Nanobody substitutions against methylated-DNA--[protein]-cysteine S-methyltransferase

The target was methylated-DNA--[protein]-cysteine S-methyltransferase from Aurantimonadaceae.

Target sequence: MVETFFLERQRTPIGQLVLLTDADDRLRVADWVDYEVRMHRRLFLQYGSVAIDARAGRSAAYCAFEAYFAGEVGALSSLPVRMNGTPFQCSVWNELLRIPVGTTITYGELARRIGRPTAFRAVGSANGLNTINIVVPCHRVVGANASLTGYGSGLSRKQWLLDHESGRPTMFG

Starting nanobody, numbered sequentially along the chain: QLQLVESGGGLVQAGGSMRLSCAASRNIIDYFVGWHRQAPGKQRELVAKIFGDSTDYADSVKGRFTISRDNTKNTVYLQMNSLKVEDTAVYYCAAYDPIERRNYWGQGTQVTVSS

Predicted structure:
Amino acid sequence: MVETFFLERQRTPIGQLVLLTDADDRLRVADWVDYEVRMHRRLFLQYGSVAIDARAGRSAAYCAFEAYFAGEVGALSSLPVRMNGTPFQCSVWNELLRIPVGTTITYGELARRIGRPTAFRAVGSANGLNTINIVVPCHRVVGANASLTGYGSGLSRKQWLLDHESGRPTMFG
Amino acid sequence: QLQLVESGGGLVQAGGSMRLSCAASRNIIDYFVGWHRQAPGKQRELVAKIFGDSTDYADSVKGRFTISRDNTKNTVYLQMNSLKVEDTAVYYCAAYDPIERRNYWGQGTQVTVSS
């Protein structure tokens, strides 16, 4: 039968998030409203057709994001998530979850950690297909010399997230 | 370096409408742009912001105010409808460049809503 996901929209300092959770309150999607077309395409690629219903009450993810953006930058680390991808994609995403808040690694280091040190282009591609923004921290992967590259939600958001997690001043402040 | 110039403020009757403009001296397409206001004796508050096509509003103005942009003119607008006396404030345009980590502020424009 078709799986059912529950929709929430959440305001943040850097845009509005669309959150999809499942019946067990696991986070399945976190993406930005201005990329909603890509969100639906990726949802279909991972899960096929799904039912999307309104949510009664607030998910654990909604509350954790609220705390995260309020300055509790560690608030997302224990959220239950679920992703559906190839074994290679899942190995990349699971390794992303091990990158501590306030730190970064390079694409080359990520490739090395998953046992594929020459596959940095494929690792970068899998990193960019992450459907659970921020909680699966693809923004913490940077290019050589800490260059900002490869964030599918815009380099401005990537820099903001890194600054926020490091305690640097953020917008309008 | 970047200059922001607000215009369009003035006196308006309660229930009326007003449109503020924020003209930038150069392209701000990749900046976070916001309208803030400061009423007498109050803290400055963010009223509306725009990044790309993504907009967000303070609860106090949601449904009444609309932020928009015209990138060919490097201009961001705030359309204010159904104005209330409590909307009286100096309104400031701000732009934040997250790559350079710089804020830019306009000088402000007064909006006065009379009953």

All structures and outcomes here were predicted rather than measured, and real binding may differ.

1. K49M/A58K/Y96E/N103T was predicted to weaken binding relative to the starting nanobody. Neither sequence could be placed reliably on the target, so contacts could not explain the effect of these CDR2 and CDR3 substitutions. The starting design was kept.

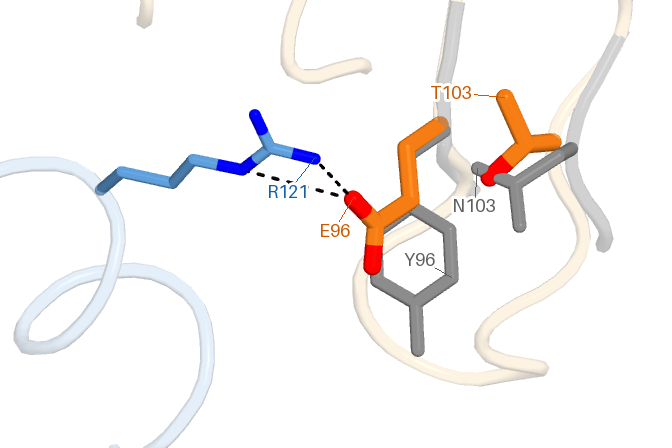
Y96E and N103T near target Arg121, with the old binder laid onto the new pose (old side chains gray, new ones orange, target residues blue). These views use one predicted model apiece and draw its polar contacts as dashes; the text counts only contacts that most of the models share.

2. Y31I/I99V gave much higher predicted affinity and became the best design so far. The nanobody now had a well-defined pose, with Val99 in CDR3 resting against target Leu148 and Leu155, a natural setting for a small hydrophobic side chain. Ile31 in CDR1 made no consistent contact. Removing the tyrosine may have helped indirectly, but the two substitutions arrived together and shared the credit.

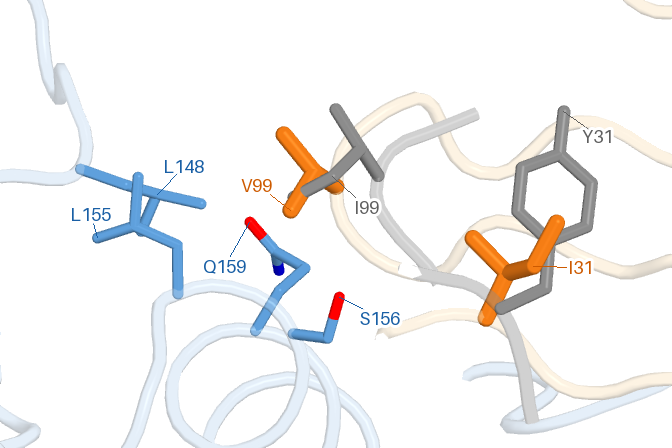
I99V and Y31I, with target Leu148, Leu155, Ser156 and Gln159.

3. T55Y/P98S/R101W/N103Y was computed to be highly unfavorable and was dropped. Previously, the binder's Thr55 had made a backbone hydrogen bond to target Arg11, its Pro98 and Asn103 had touched target Ser156 and Phe172, and its Arg101 had formed a salt bridge with target Asp163. The variant had no reliable pose, perhaps because it lost that charge pair while adding three bulky aromatics.

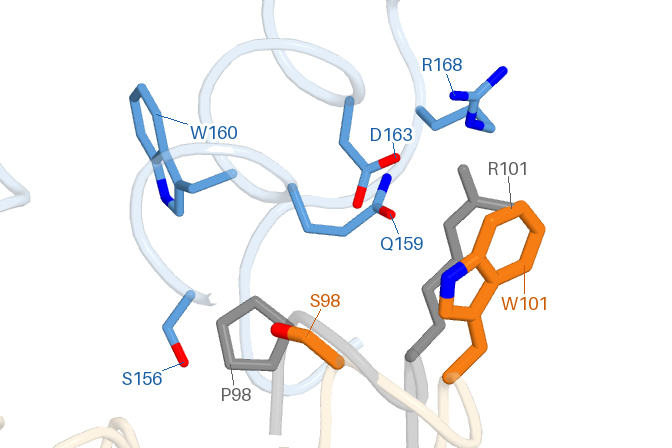
P98S and R101W laid onto the earlier pose, near target Ser156, Asp163 and Arg168.

4. G52I/P98I/E100R/N103E was predicted to strengthen binding, and all four substitutions were carried forward. In CDR2, Ile52 reached target Asp34, where glycine had made no lasting contact. In CDR3, Ile98 kept proline's contact with target Ser156 and extended along the helix to Gln159 and Trp160. Binder position 103 shifted from target Phe172 to Met171, while position 100 still had no stable partner. Binder Asp53 and Ser54 also gained hydrogen bonds to the target backbone at Gln16 and Pro13. Broader packing and these bonds plausibly contributed together.

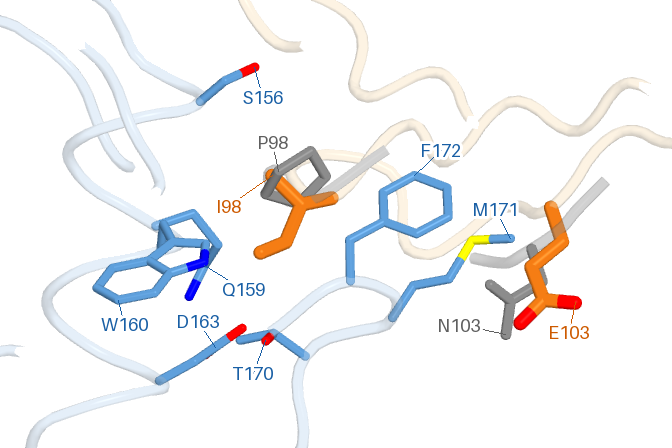
P98I and N103E, with target Ser156, Gln159, Trp160, Met171 and Phe172.

5. With F32M/G34M/I52Q/Y96G, predicted affinity was far lower, and the set was discarded. Phe32 in CDR1 had nestled among target Ile14, Trp160 and Phe172, while Tyr96 in CDR3 had lain against target Met171 and Phe172. Binder Gly34 had grazed the same Phe172, and Ile52 had met target Asp34. Stripping two rings from a hydrophobic interface may explain why no dependable pose remained.

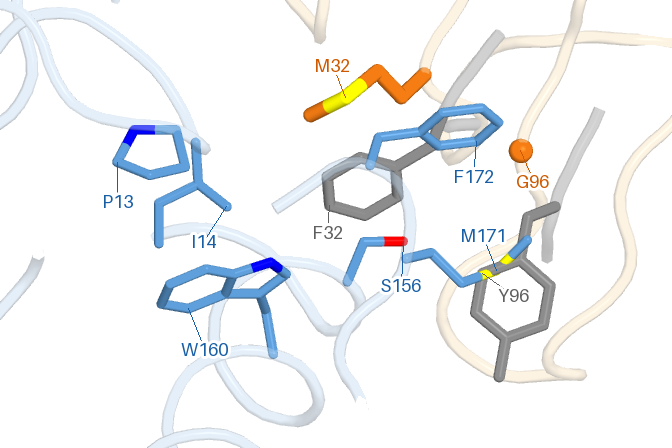
F32M and Y96G, with target Ile14, Trp160, Met171 and Phe172.

6. F32W/I98S was predicted to weaken binding sharply and was not kept. The binder's placement became uncertain. Tryptophan may have been too large for the space beside target Ile14 and Trp160, and serine too small and polar to replace isoleucine along the target helix.

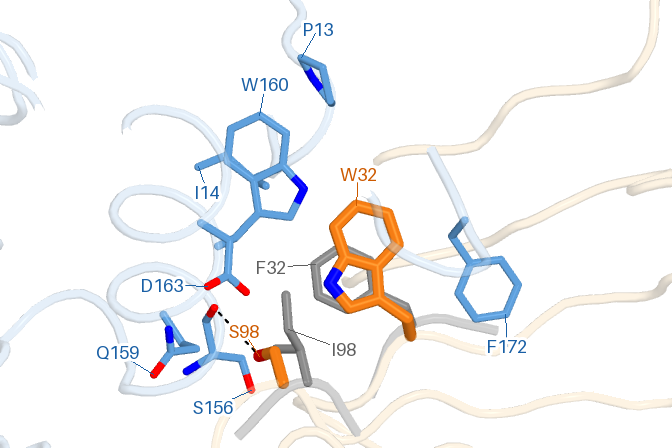
F32W and I98S, with target Ile14, Ser156, Gln159 and Trp160.

7. F32N/D53K was computed to be strongly unfavorable and was set aside. It put a polar amide where the binder's phenyl ring had met hydrophobic residues, and replaced the aspartate that had hydrogen-bonded to the backbone of target Gln16. Either change could have cost the nanobody its defined pose.

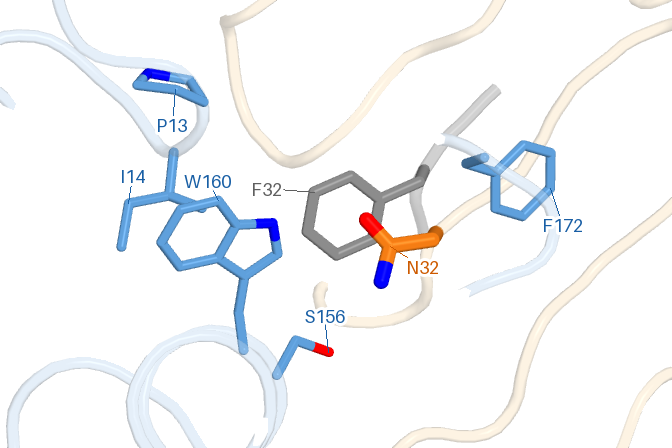
F32N, with target Ile14, Trp160 and Phe172.

8. I52W/D53L/Y96M/V99H lowered predicted affinity greatly, leaving the step 4 design in place. All four binder positions had been in contact: 52 with target Asp34, 53 with Gln16, 96 with Met171 and Phe172, and 99 with Leu148 and Leu155. Leucine's side chain cannot hydrogen-bond, and histidine is rather polar for a pair of leucines, but without a trustworthy pose these remained guesses.

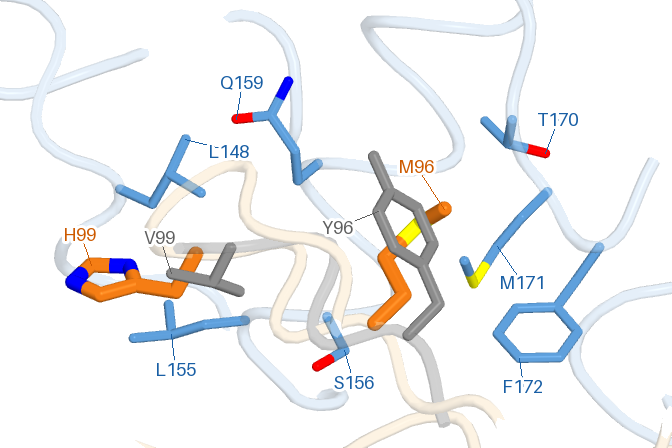
Y96M and V99H, with target Leu148, Leu155, Met171 and Phe172.

9. V99I left predicted affinity essentially unchanged, so valine stayed. Isoleucine kept the contact with target Leu155 and traded Leu148 for Ser156. Since this restored the starting residue at no clear cost, it suggested that Y31I had mattered more in step 2, although contacts did not show why.

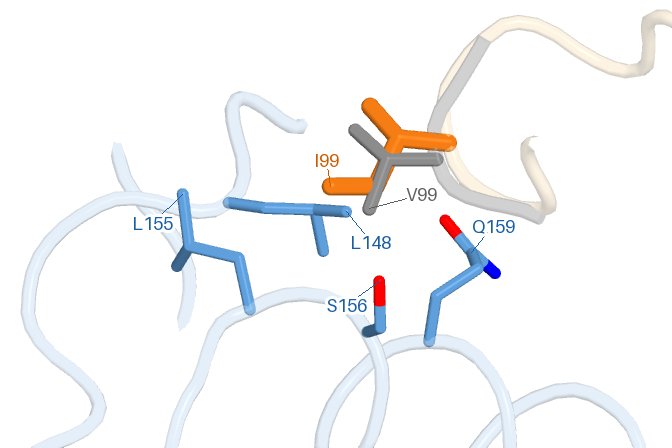
V99I, with target Leu148, Leu155 and Ser156.

10. F32R was predicted to weaken binding severely and was rejected. This substitution alone left the nanobody without a credible pose. The likely reason was that target Ile14, Trp160 and Phe172 formed a nonpolar pocket, suited to a phenyl ring but a costly place to bury a charge.

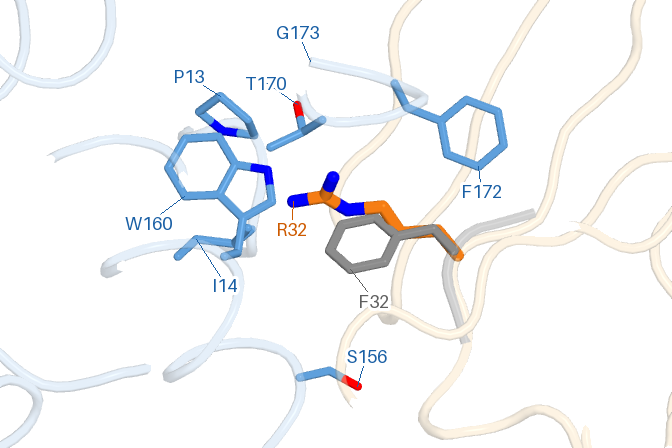
F32R laid onto the earlier pose, near target Ile14, Trp160 and Phe172.

11. For F51L/R101G, predicted affinity was much lower, and neither substitution was retained. Phe51 in CDR2 had spanned target Ile14, Ser156 and Arg157, while Arg101 in CDR3 had paired with target Asp163. Leucine offered less surface and glycine no side chain, so both may have contributed to the loss of a reliable pose.

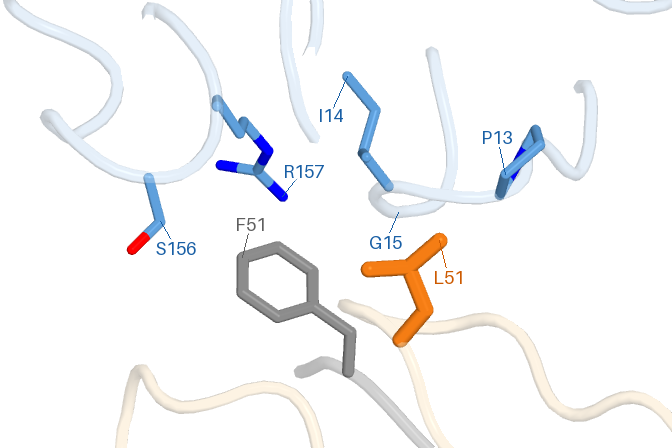
F51L laid onto the earlier pose, near target Ile14, Ser156 and Arg157.

12. R101Q was computed to be unfavorable, so arginine remained. Binder Arg101 had leaned on target Gln159 and Arg168 while forming its salt bridge with Asp163, whereas glutamine only brushed that aspartate. The charge pair and packing apparently outweighed any repulsion between the two arginines.

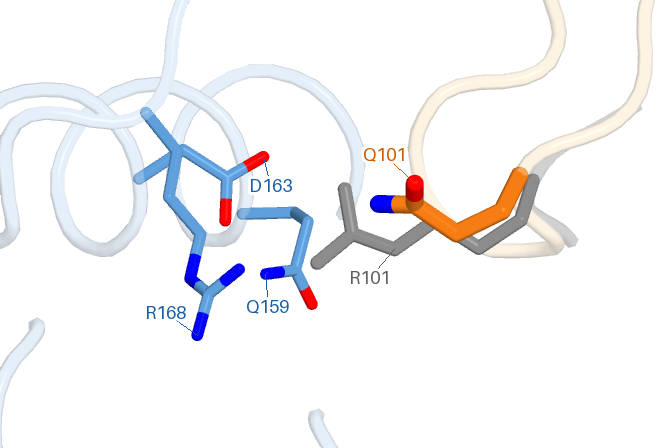
R101Q, with target Gln159, Asp163 and Arg168.

13. F32L gave far lower predicted affinity and was dropped. The pose survived, but leucine touched target Met171 and Phe172 without reaching Ile14 or Trp160. Binder Val99 gained a contact with target Ser156, while binder Ser54, Ile98 and Arg101 lost theirs with target Pro13, Ser156 and Gln159, respectively. Hydrophobicity alone seemed insufficient, and the ring's size and flat shape probably helped seat the neighboring loops.

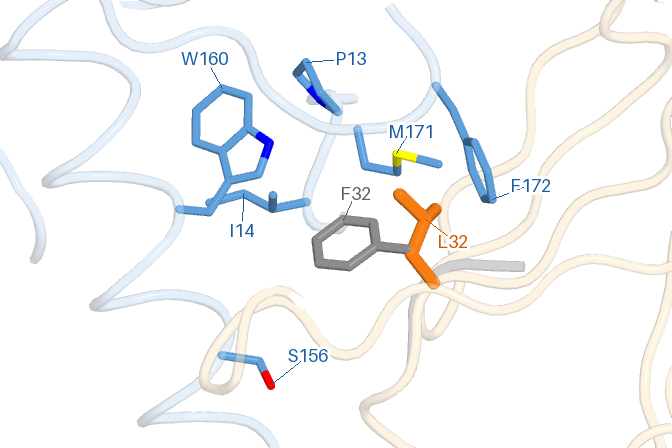
F32L, with target Ile14, Trp160, Met171 and Phe172.

14. I29R was predicted to strengthen binding and was added to the best design so far. Ile29 in CDR1 had had no consistent partner, whereas arginine formed a salt bridge with target Asp34. Its length and positive charge appeared to put an idle position to use without giving up an existing contact.

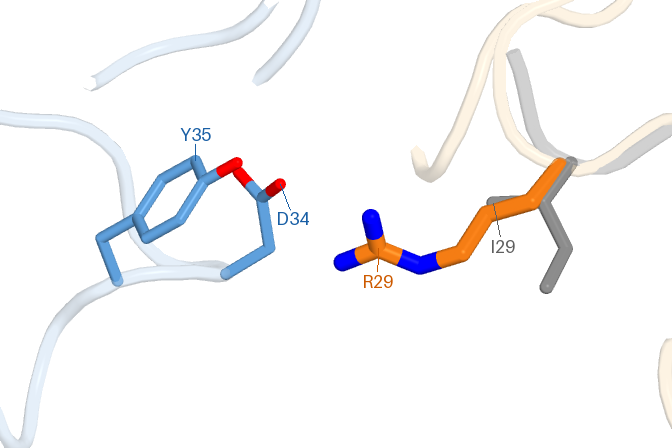
I29R, with target Asp34 and Tyr35.

15. I52L/D53G/I98S/V99L was computed to be very unfavorable and was not adopted. Binder residue 52 moved from target Asp34 to Arg157, and Gly53 lost the hydrogen bond to target Gln16. In CDR3, Ser98 hydrogen-bonded to the backbone of target Ser156 but gave up isoleucine's packing on Ser156, Gln159, Trp160 and Thr170, while Leu99 kept only target Leu155. New contacts from binder His36, Leu46 and Lys49 to target Met171 and Phe172 evidently did not compensate.

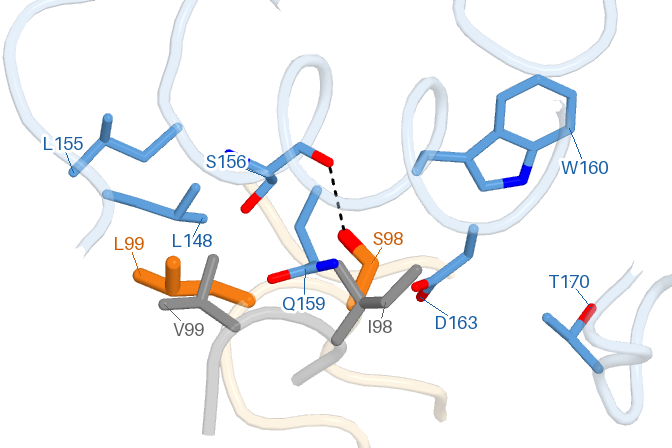
I98S and V99L, with target Leu148, Leu155, Ser156, Gln159 and Trp160.

16. V99Y lowered predicted affinity, and valine was retained. Tyrosine touched the same target residues, Leu148 and Leu155, so the contacts did not explain the difference. A large ring with a hydroxyl may simply have fitted less well than valine or isoleucine.

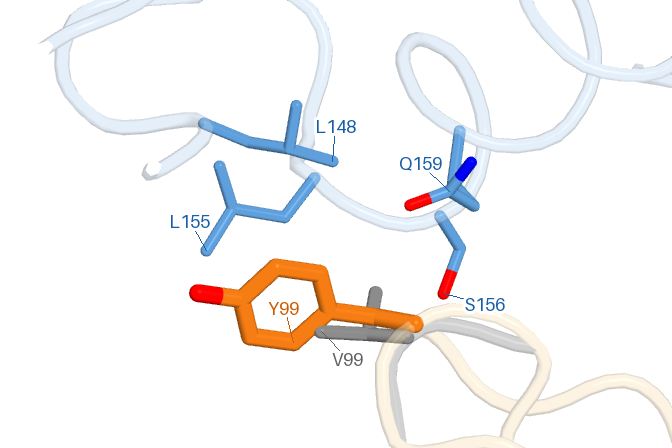
V99Y, with target Leu148, Leu155, Ser156 and Gln159.

The best design overall came from step 14 and carried I29R/Y31I/G52I/P98I/I99V/E100R/N103E. It had a confidently modelled interface and much higher predicted affinity than the start.

Final sequence: QLQLVESGGGLVQAGGSMRLSCAASRNIRDIFVGWHRQAPGKQRELVAKIFIDSTDYADSVKGRFTISRDNTKNTVYLQMNSLKVEDTAVYYCAAYDIVRRREYWGQGTQVTVSS

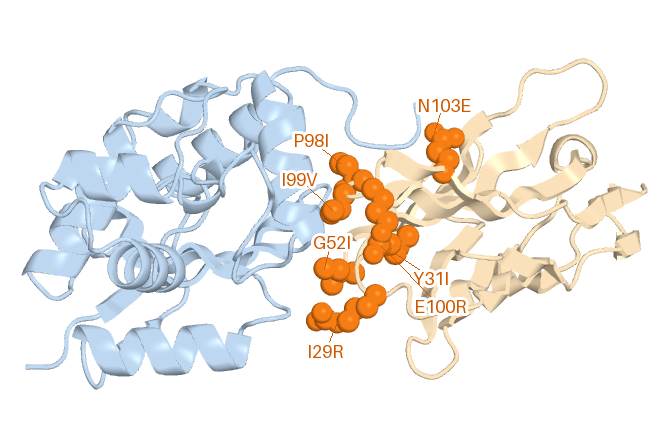
The final complex, with the target pale blue, the binder pale orange and side chains that differ from the start as orange spheres.

The predictions favored a binder with an aromatic center. The clearest preference was for binder Phe32, which in the final model sat against target Ile14, Trp160 and Met171. Binder Phe51 covered target Ile14, Ser156 and Arg157, and binder Tyr96 covered target Met171 and Phe172, though neither was changed alone. Beside them, branched aliphatic side chains suited the target helix: isoleucine at binder position 98, and valine or isoleucine at 99.

Around that center, the predictions favored binder arginines at 29 and 101, paired with target Asp34 and Asp163. The best design also kept hydrogen bonds from binder residues 53 to 55 to the target stretch from Arg11 to Gln16. The substitutions to avoid were leucine or arginine at 32, tyrosine at 99 and glutamine at 101, along with sets that removed several established contacts at once.